Tuning a helical minibinder against a Polyangium cupin

The starting design is a 72-residue minibinder that lays two helices against its target, a cupin domain-containing protein from Polyangium. All structures and binding outcomes here are computed, not measured.

Target sequence: MLAGIVPMKRPSYIVNQSESPRRTAKIISTGEPLAAVADLSGPAGLCQLRIQHEILPPGHRSSSPHAHTHREEFVYVLEGEPDAWIDGELYPLRRGDTIALCAGTGIAHSIINNSKREVHILAIASSPEQDGCYFPLSGIRDNVPDEIAIAWAGRLRGAHDGRARAVDPAEADVDSSPIEHE

Starting design: RTQEELNRLILDALEELEKSDDPVYIEMVKAEFRVLIRELVKKSRNDPEFMEKAREARERFKRIIEEKRKRQ

Structure prediction before any mutation:
């Protein structure tokens, strides 16, 4: 019973993330699900900050690893123990850890949930008028000059393939699916 | 991949581009779209139906990208 608690009317710019629409991103070619994302900024009227609450189920990652020419990014771990993928190496994270990602450095990054529990992060980014993005594992780039892409390709320090290992979607889906009753 | 499968993935990519405002995700999906469209065109050089689907997909892609640029 929520009478007297729920009816509190708040300005439109005060929201709980649970009230925001949430959508799971995916890699098109493989169907790999990524983070379940709620946009906290656009609906609230922000245009210079992009602020997203991301939920990573076990075995999910936030994105393909990438680096920006102008967009600054900041990640705050709200819950769980994900790994930061940085230039091919994994760094364990915990609640309260932050990652500041300066634009133009070529430091490629992604957040990977290799644990057995849900991970929550706050992902914050600037909104530059122009930006370029480089994906070191595929070599794909958008609006990144050749000489910069070549230099950034040389930054990889580890061999990690950017994929989560804690939950195999096929094995997890099969184990939890009634498919075994056939 | 068959031409039908490529077309389905292309339409899926366009739908994701329409729905998302995540700039990193958008760049990833754009890259995948470009690969898929090239593969469809390659397989469809003598197939007017799929060549028309590819043309329509490219036009829709351009409209979506322009609409996102207007939103900054």
């Amino acid at each position: 019973m929520l009478a007297g608690i729920v009816p509190m009317k708040r300005p439109s710019y005060i929201v709980n993330q649970s009230e925001s629409p949430r959508r799971t991103a995916k890699i098109i070619s493989t169907g790999e699900p990524l983070a379940a994302v709620a946009d906290l900024s656009g609906p609230a009227g922000l245009c210079q900050l992009r602020i997203q609450h991301e939920i990573l189920p076990p075995g999910h990652r936030s994105s393909s690893p990438h680096a920006h020419t102008h967009r600054e990014e900041f990640v705050y771990v709200l819950e769980g123990e994900p790994d930061a993928w940085i230039d091919g190496e994994l760094y364990p994270l915990r609640r309260g850890d932050t990652i500041a990602l300066c634009a133009g450095t070529g430091i490629a990054h992604s957040i990977i949930n290799n644990s057995k529990r849900e991970v929550h992060i706050l992902a914050i980014a600037s909104s530059p008028e122009q930006d370029g993005c480089y994906f070191p594992l595929s070599g794909i780039r958008d609006n990144v000059p050749d000489e910069i892409a070549i230099a950034w390709a040389g930054r990889l320090r580890g061999a990690h393939d950017g994929r989560a290992r804690a939950v195999d979607p096929a094995e997890a889906d099969v184990d939890s699916s009634p498919i075994e009753h056939e | 991949r068959t031409q039908e499968e490529l077309n389905r993935l292309i339409l899926d990519a366009l739908e994701e581009l329409e729905k998302s405002d995540d700039p990193v995700y958008i760049e990833m999906v754009k890259a995948e779209f470009r690969v898929l469209i090239r593969e469809l065109v390659k397989k469809s050089r003598n197939d007017p139906e799929f060549m028309e689907k590819a043309r329509e997909a490219r036009e829709r892609f351009k409209r979506i990208i322009e609409e996102k640029r207007k939103r900054q």

The binder's Leu9, Ala13 and Glu16 in helix 1, with Val29 and Glu32 in helix 2, gather around Ile28 in a target loop. Binder Asp12 and Glu16 form salt bridges with the target's Lys26 and Arg23, respectively, while binder Met28 rests on target Phe135. Each variant is made from the working design, the best so far, and compared with it.

1. How does binding shift, if at all, with V24G? Prediction: it stays about the same. Neither valine nor glycine at this helix 2 position keeps a steady contact with the target, so there is probably little to lose. The working design is unchanged.

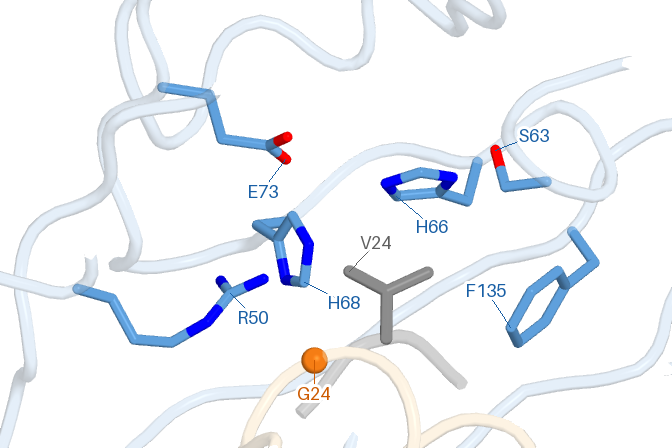
V24G near target His66, His68 and Phe135, with the old side chain gray, the new one orange and target residues blue. Each close-up shows one of several predicted models, with close polar atoms joined by dashes; the description keeps to bonds found in a majority of the models.

2. Would you expect V24I with E32L to help the binder engage? Prediction: no, the pair should hinder it greatly. The model finds no reliable placement. Binder Glu32 hydrogen-bonds to the backbone of target Ile28 and Ser29 and to the Ser29 side chain. Leucine cannot make these bonds, a likely cause, though V24I is not tested alone.

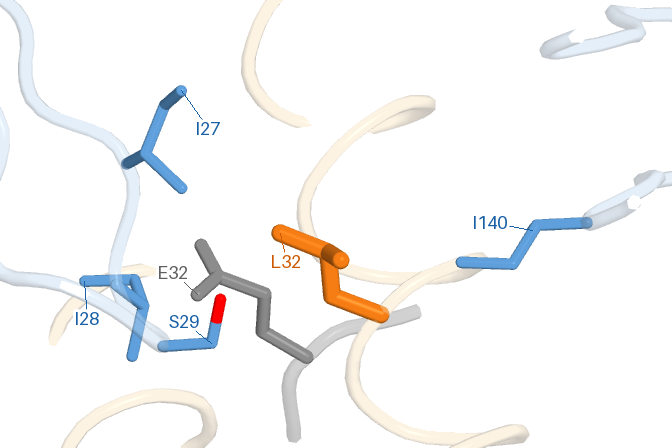
E32L beside target Ile27, Ile28 and Ser29.

3. Which binds more tightly, the D22L and E27R variant or the working design? Prediction: the working design, by far. The binder's loop residue Asp22 only grazes target Gln52, and its Glu27 sits near the like-charged target Asp142. Arginine might seem a natural partner there, yet the variant has no dependable pose. The old contacts do not explain why.

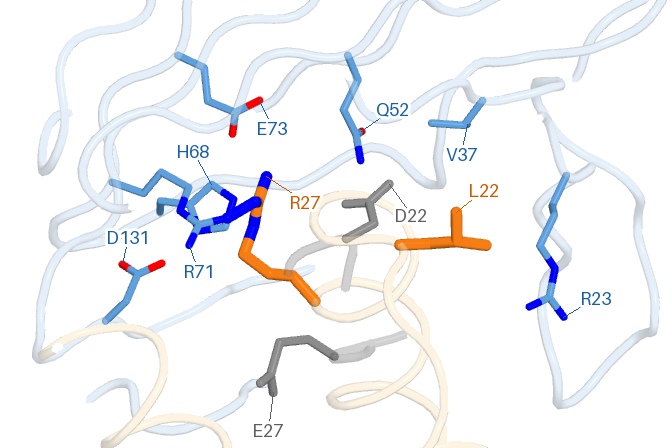
D22L and E27R, with target Gln52, His68, Arg71 and Asp131.

4. What happens to binding with A13K and E16Q? Prediction: it drops sharply. No convincing complex emerges. Binder Ala13 lies against target Ile28, where a long, charged lysine may not fit. Glutamine also gives up binder Glu16's salt bridge to target Arg23, and the two effects cannot be separated.

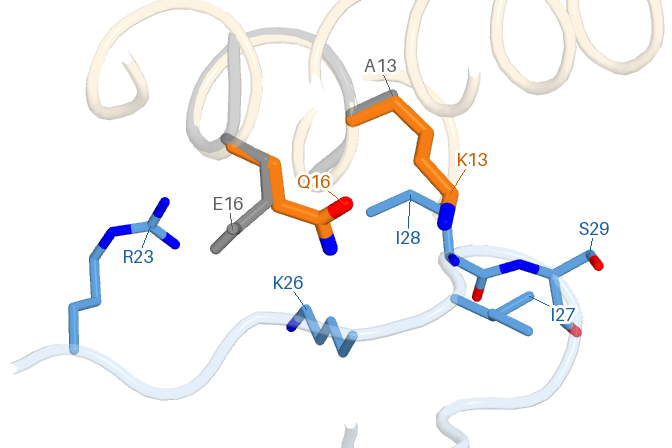
A13K and E16Q laid onto the earlier pose, near target Arg23, Lys26 and Ile28.

5. Should E16N with A31G help engagement? Prediction: yes, it should. Binder Asn16 still touches target Ile28 but loses glutamate's contacts with Arg23 and Lys26, so that salt bridge appears dispensable. Binder Gly31, like the alanine before it, just brushes target Ile140. Elsewhere, the binder's Asp21 backbone gains a hydrogen bond to target Arg50, and its Val24 settles on target Phe135. A small repositioning may explain the gain, though neither replacement can be credited alone. Both are carried forward.

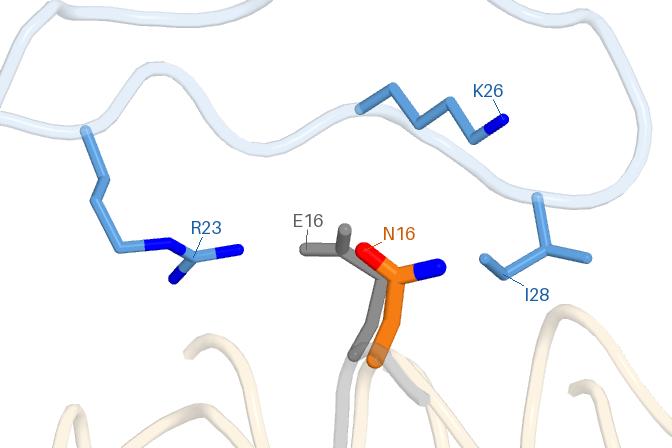
E16N beside target Arg23, Lys26 and Ile28.

6. Does the N16D variant or the working design bind more tightly? Prediction: the working design, by a wide margin. Binder Asp16 keeps asparagine's contact with target Ile28 and adds salt bridges to Arg23 and Lys26. These contacts do not account for the result, and they show that extra charge pairs need not improve a design.

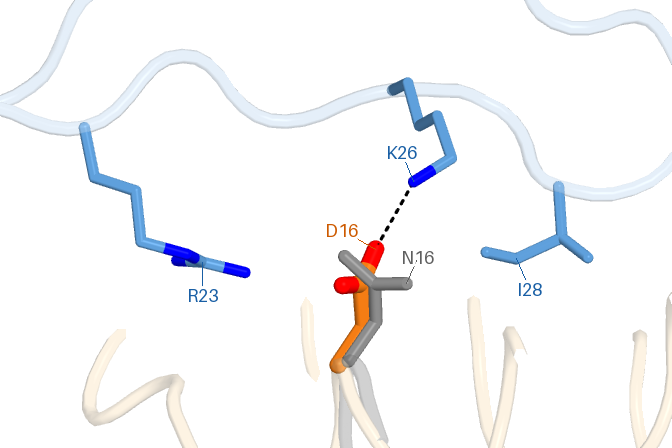
N16D with target Arg23, Lys26 and Ile28.

7. Which way does binding move with E32Q? Prediction: steeply downward. Glutamine is nearly the size of glutamate, yet the binder can no longer be placed reliably. Binder Glu32's carboxylate offers two acceptor oxygens to the target's Ile28–Ser29 loop, and the amide turns one into a donor and removes the charge. This single replacement suggests that the carboxylate itself matters, consistent with the leucine variant.

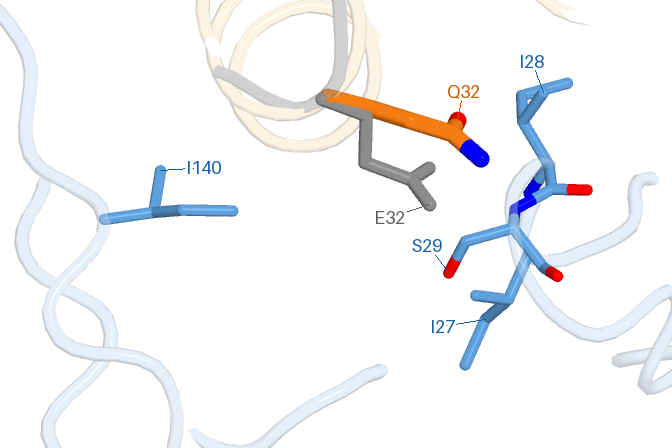
E32Q laid onto the earlier pose, beside target Ile28 and Ser29.

8. Would M28L with V29A help the binder engage? Prediction: no, engagement should suffer badly. Binder Met28 lies against target Ile27 and Phe135, and binder Val29 against Ile28, whereas the variant finds no settled position. Branched leucine may fit methionine's space poorly, alanine may leave a gap, or both.

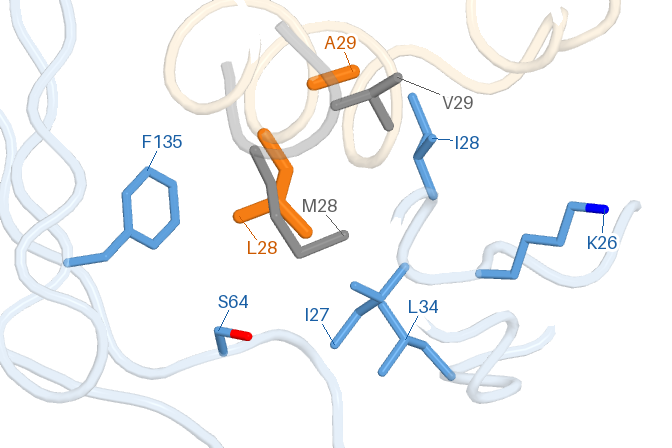
M28L and V29A among target Ile27, Ile28 and Phe135.

9. Which holds the target better, the L9W variant or the working design? Prediction: the working design, by a long way. Binder Leu9 packs against target Ile28, but tryptophan only skims Ile28 and Ser29. The binder's Arg1 also loses a hydrogen bond to the target's Ser29 backbone. The bulky ring may unsettle this end of helix 1.

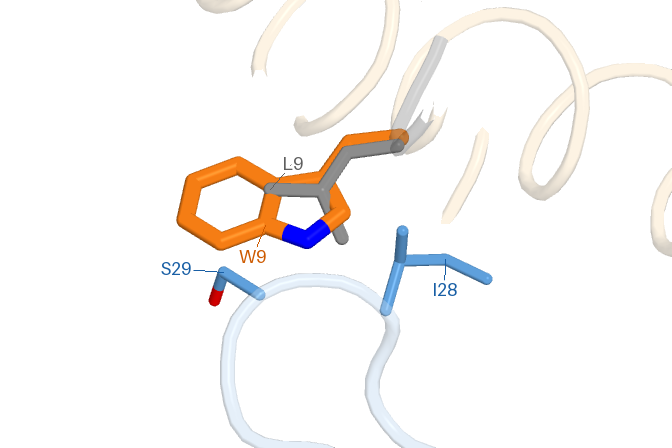
L9W next to target Ile28 and Ser29.

10. How does binding respond to A13M with Y25M? Prediction: it falls a great deal. The pose becomes uncertain. In helix 2, binder Tyr25 covers target Ala25, Lys26 and Leu34 and hydrogen-bonds to the Lys26 backbone. Methionine has neither its ring nor its hydroxyl, while a methionine replacing binder Ala13 may crowd target Ile28. Either could be responsible.

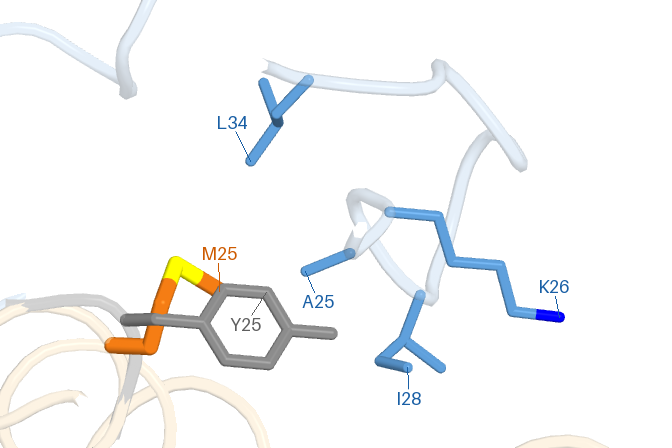
Y25M laid onto the earlier pose, by target Ala25, Lys26 and Leu34.

11. Would you expect M28Q to aid engagement? Prediction: yes, it should help. Binder Gln28 keeps methionine's packing on target Ile27 and Phe135 and adds a hydrogen bond to Ser64. Similar reach with a polar tip seems to suit this partly polar site, even though binder Arg34 loses a salt bridge with target Asp142. M28Q joins the working design.

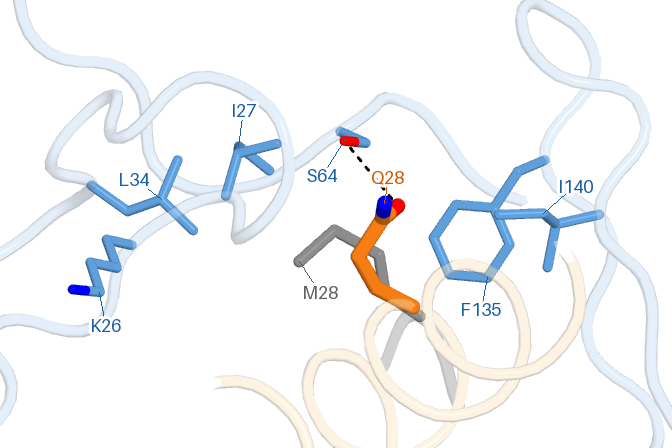
M28Q among target Ile27, Ser64 and Phe135.

12. Between the Y25N and Q28S variant and the working design, which binds more tightly? Prediction: the working design, by a large margin. The variant yields no trustworthy pose. Both new side chains are polar but short: asparagine probably cannot cover binder Tyr25's patch around target Leu34, and serine may fall short of target Ser64 and Phe135, which binder Gln28 reaches.

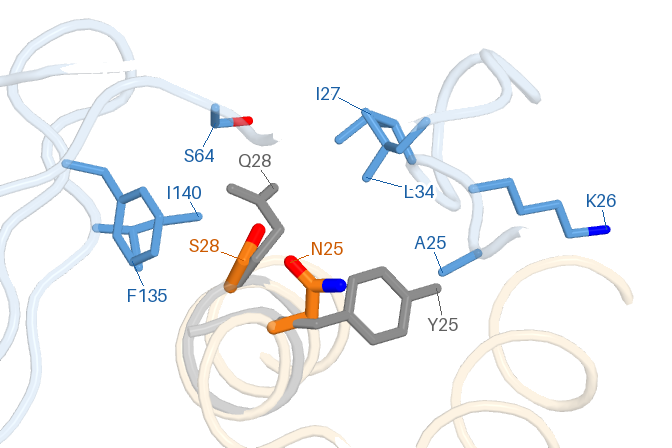
Y25N and Q28S laid onto the earlier pose, near target Lys26, Leu34, Ser64 and Phe135.

13. Where does binding go with L9Y and A13Y? Prediction: far down. The model cannot seat this variant with confidence. Binder Leu9 and Ala13, a helical turn apart, both touch target Ile28. Two aromatic rings probably overfill that space, in keeping with the earlier, larger replacements at both positions.

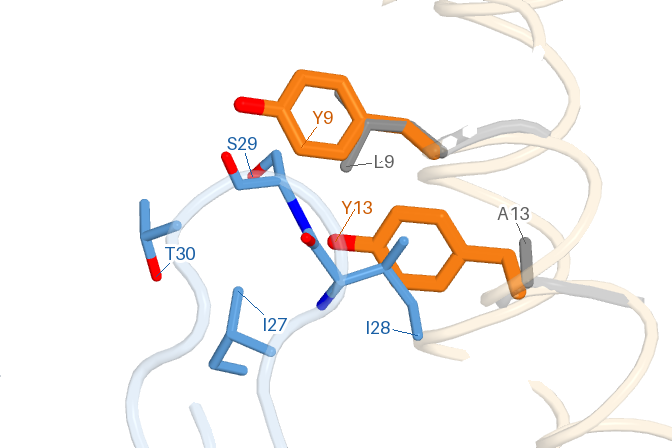
L9Y and A13Y laid onto the earlier pose, beside target Ile28 and Ser29.

14. Should Y25Q with R34N help the binder engage? Prediction: no, it should be a major hindrance. No clear binding position remains. Binder Arg34 has only a marginal contact with target Asp142, so suspicion falls on losing binder Tyr25's packing and its bond to the target's Lys26 backbone. That remains an inference, since this tyrosine is never replaced alone.

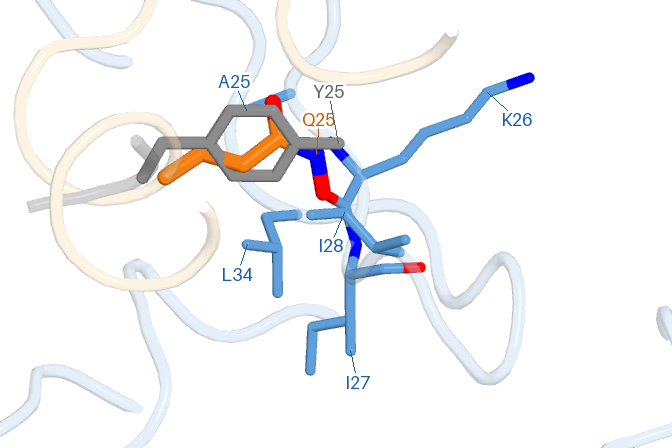
Y25Q beside target Ala25, Lys26 and Leu34.

15. Which binds more tightly, the E27A and L36F variant or the working design? Prediction: the variant. Binder Ala27 keeps glutamate's contacts with target Cys133, Phe135 and Asp142 without setting a negative charge beside Asp142. Binder Phe36 lies against target Ile28 and Ser29, where leucine hardly reached Ile28. The binder's Asp12 also gains contact with target Ile28, and its Lys30 with Asp142. Less repulsion and fuller packing may both contribute, and both replacements are kept.

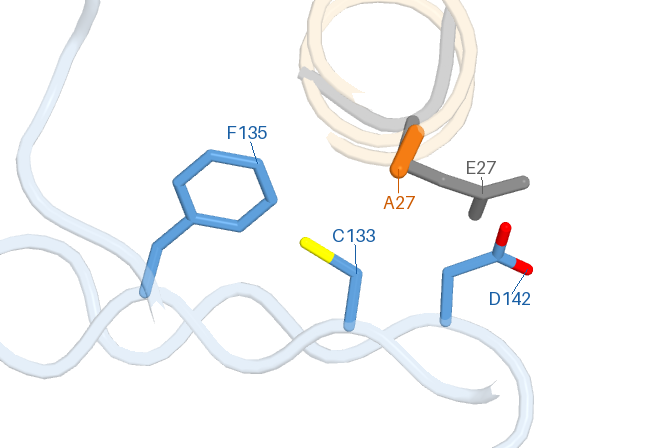
E27A against target Cys133, Phe135 and Asp142.

The best design overall carries E16N, E27A, M28Q, A31G and L36F. It has a confidently modelled interface and is predicted to bind far better than the start.

Final design: RTQEELNRLILDALENLEKSDDPVYIAQVKGEFRVFIRELVKKSRNDPEFMEKAREARERFKRIIEEKRKRQ

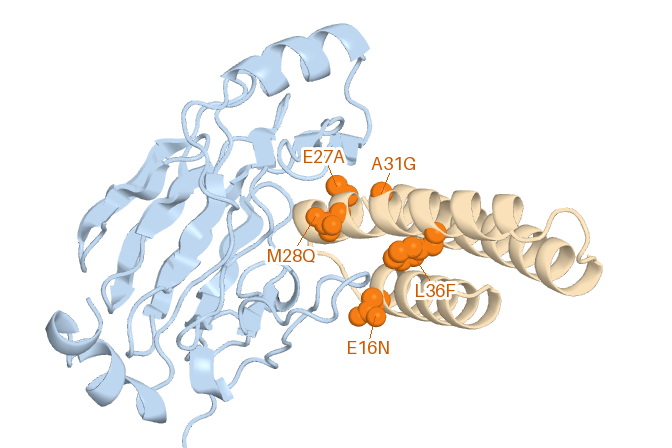
The final complex, with the target pale blue, the binder pale orange and side chains that differ from the start as orange spheres.

What does this target want? The predictions favor a snug fit around its Ile28, supplied by the binder's Leu9, small Ala13, Val29 and Phe36, with neutral Asn16 alongside. They favor a carboxylate at binder position 32 to hydrogen-bond with the target's Ile28–Ser29 loop, and apparently tyrosine at binder position 25 for its ring and its bond to the target's Lys26 backbone. Binder position 28 does best with glutamine, long enough to touch target Phe135 and polar enough to bond with Ser64. Beside target Asp142, the favored arrangement has a small, neutral residue at binder position 27, with binder Lys30 forming a salt bridge.

In the binder, the predictions argue most directly against tryptophan at 9, aspartate at 16 and glutamine at 32. Paired replacements also suggest avoiding bulk at 13, loss of the tyrosine at 25, and short or branched side chains at 28.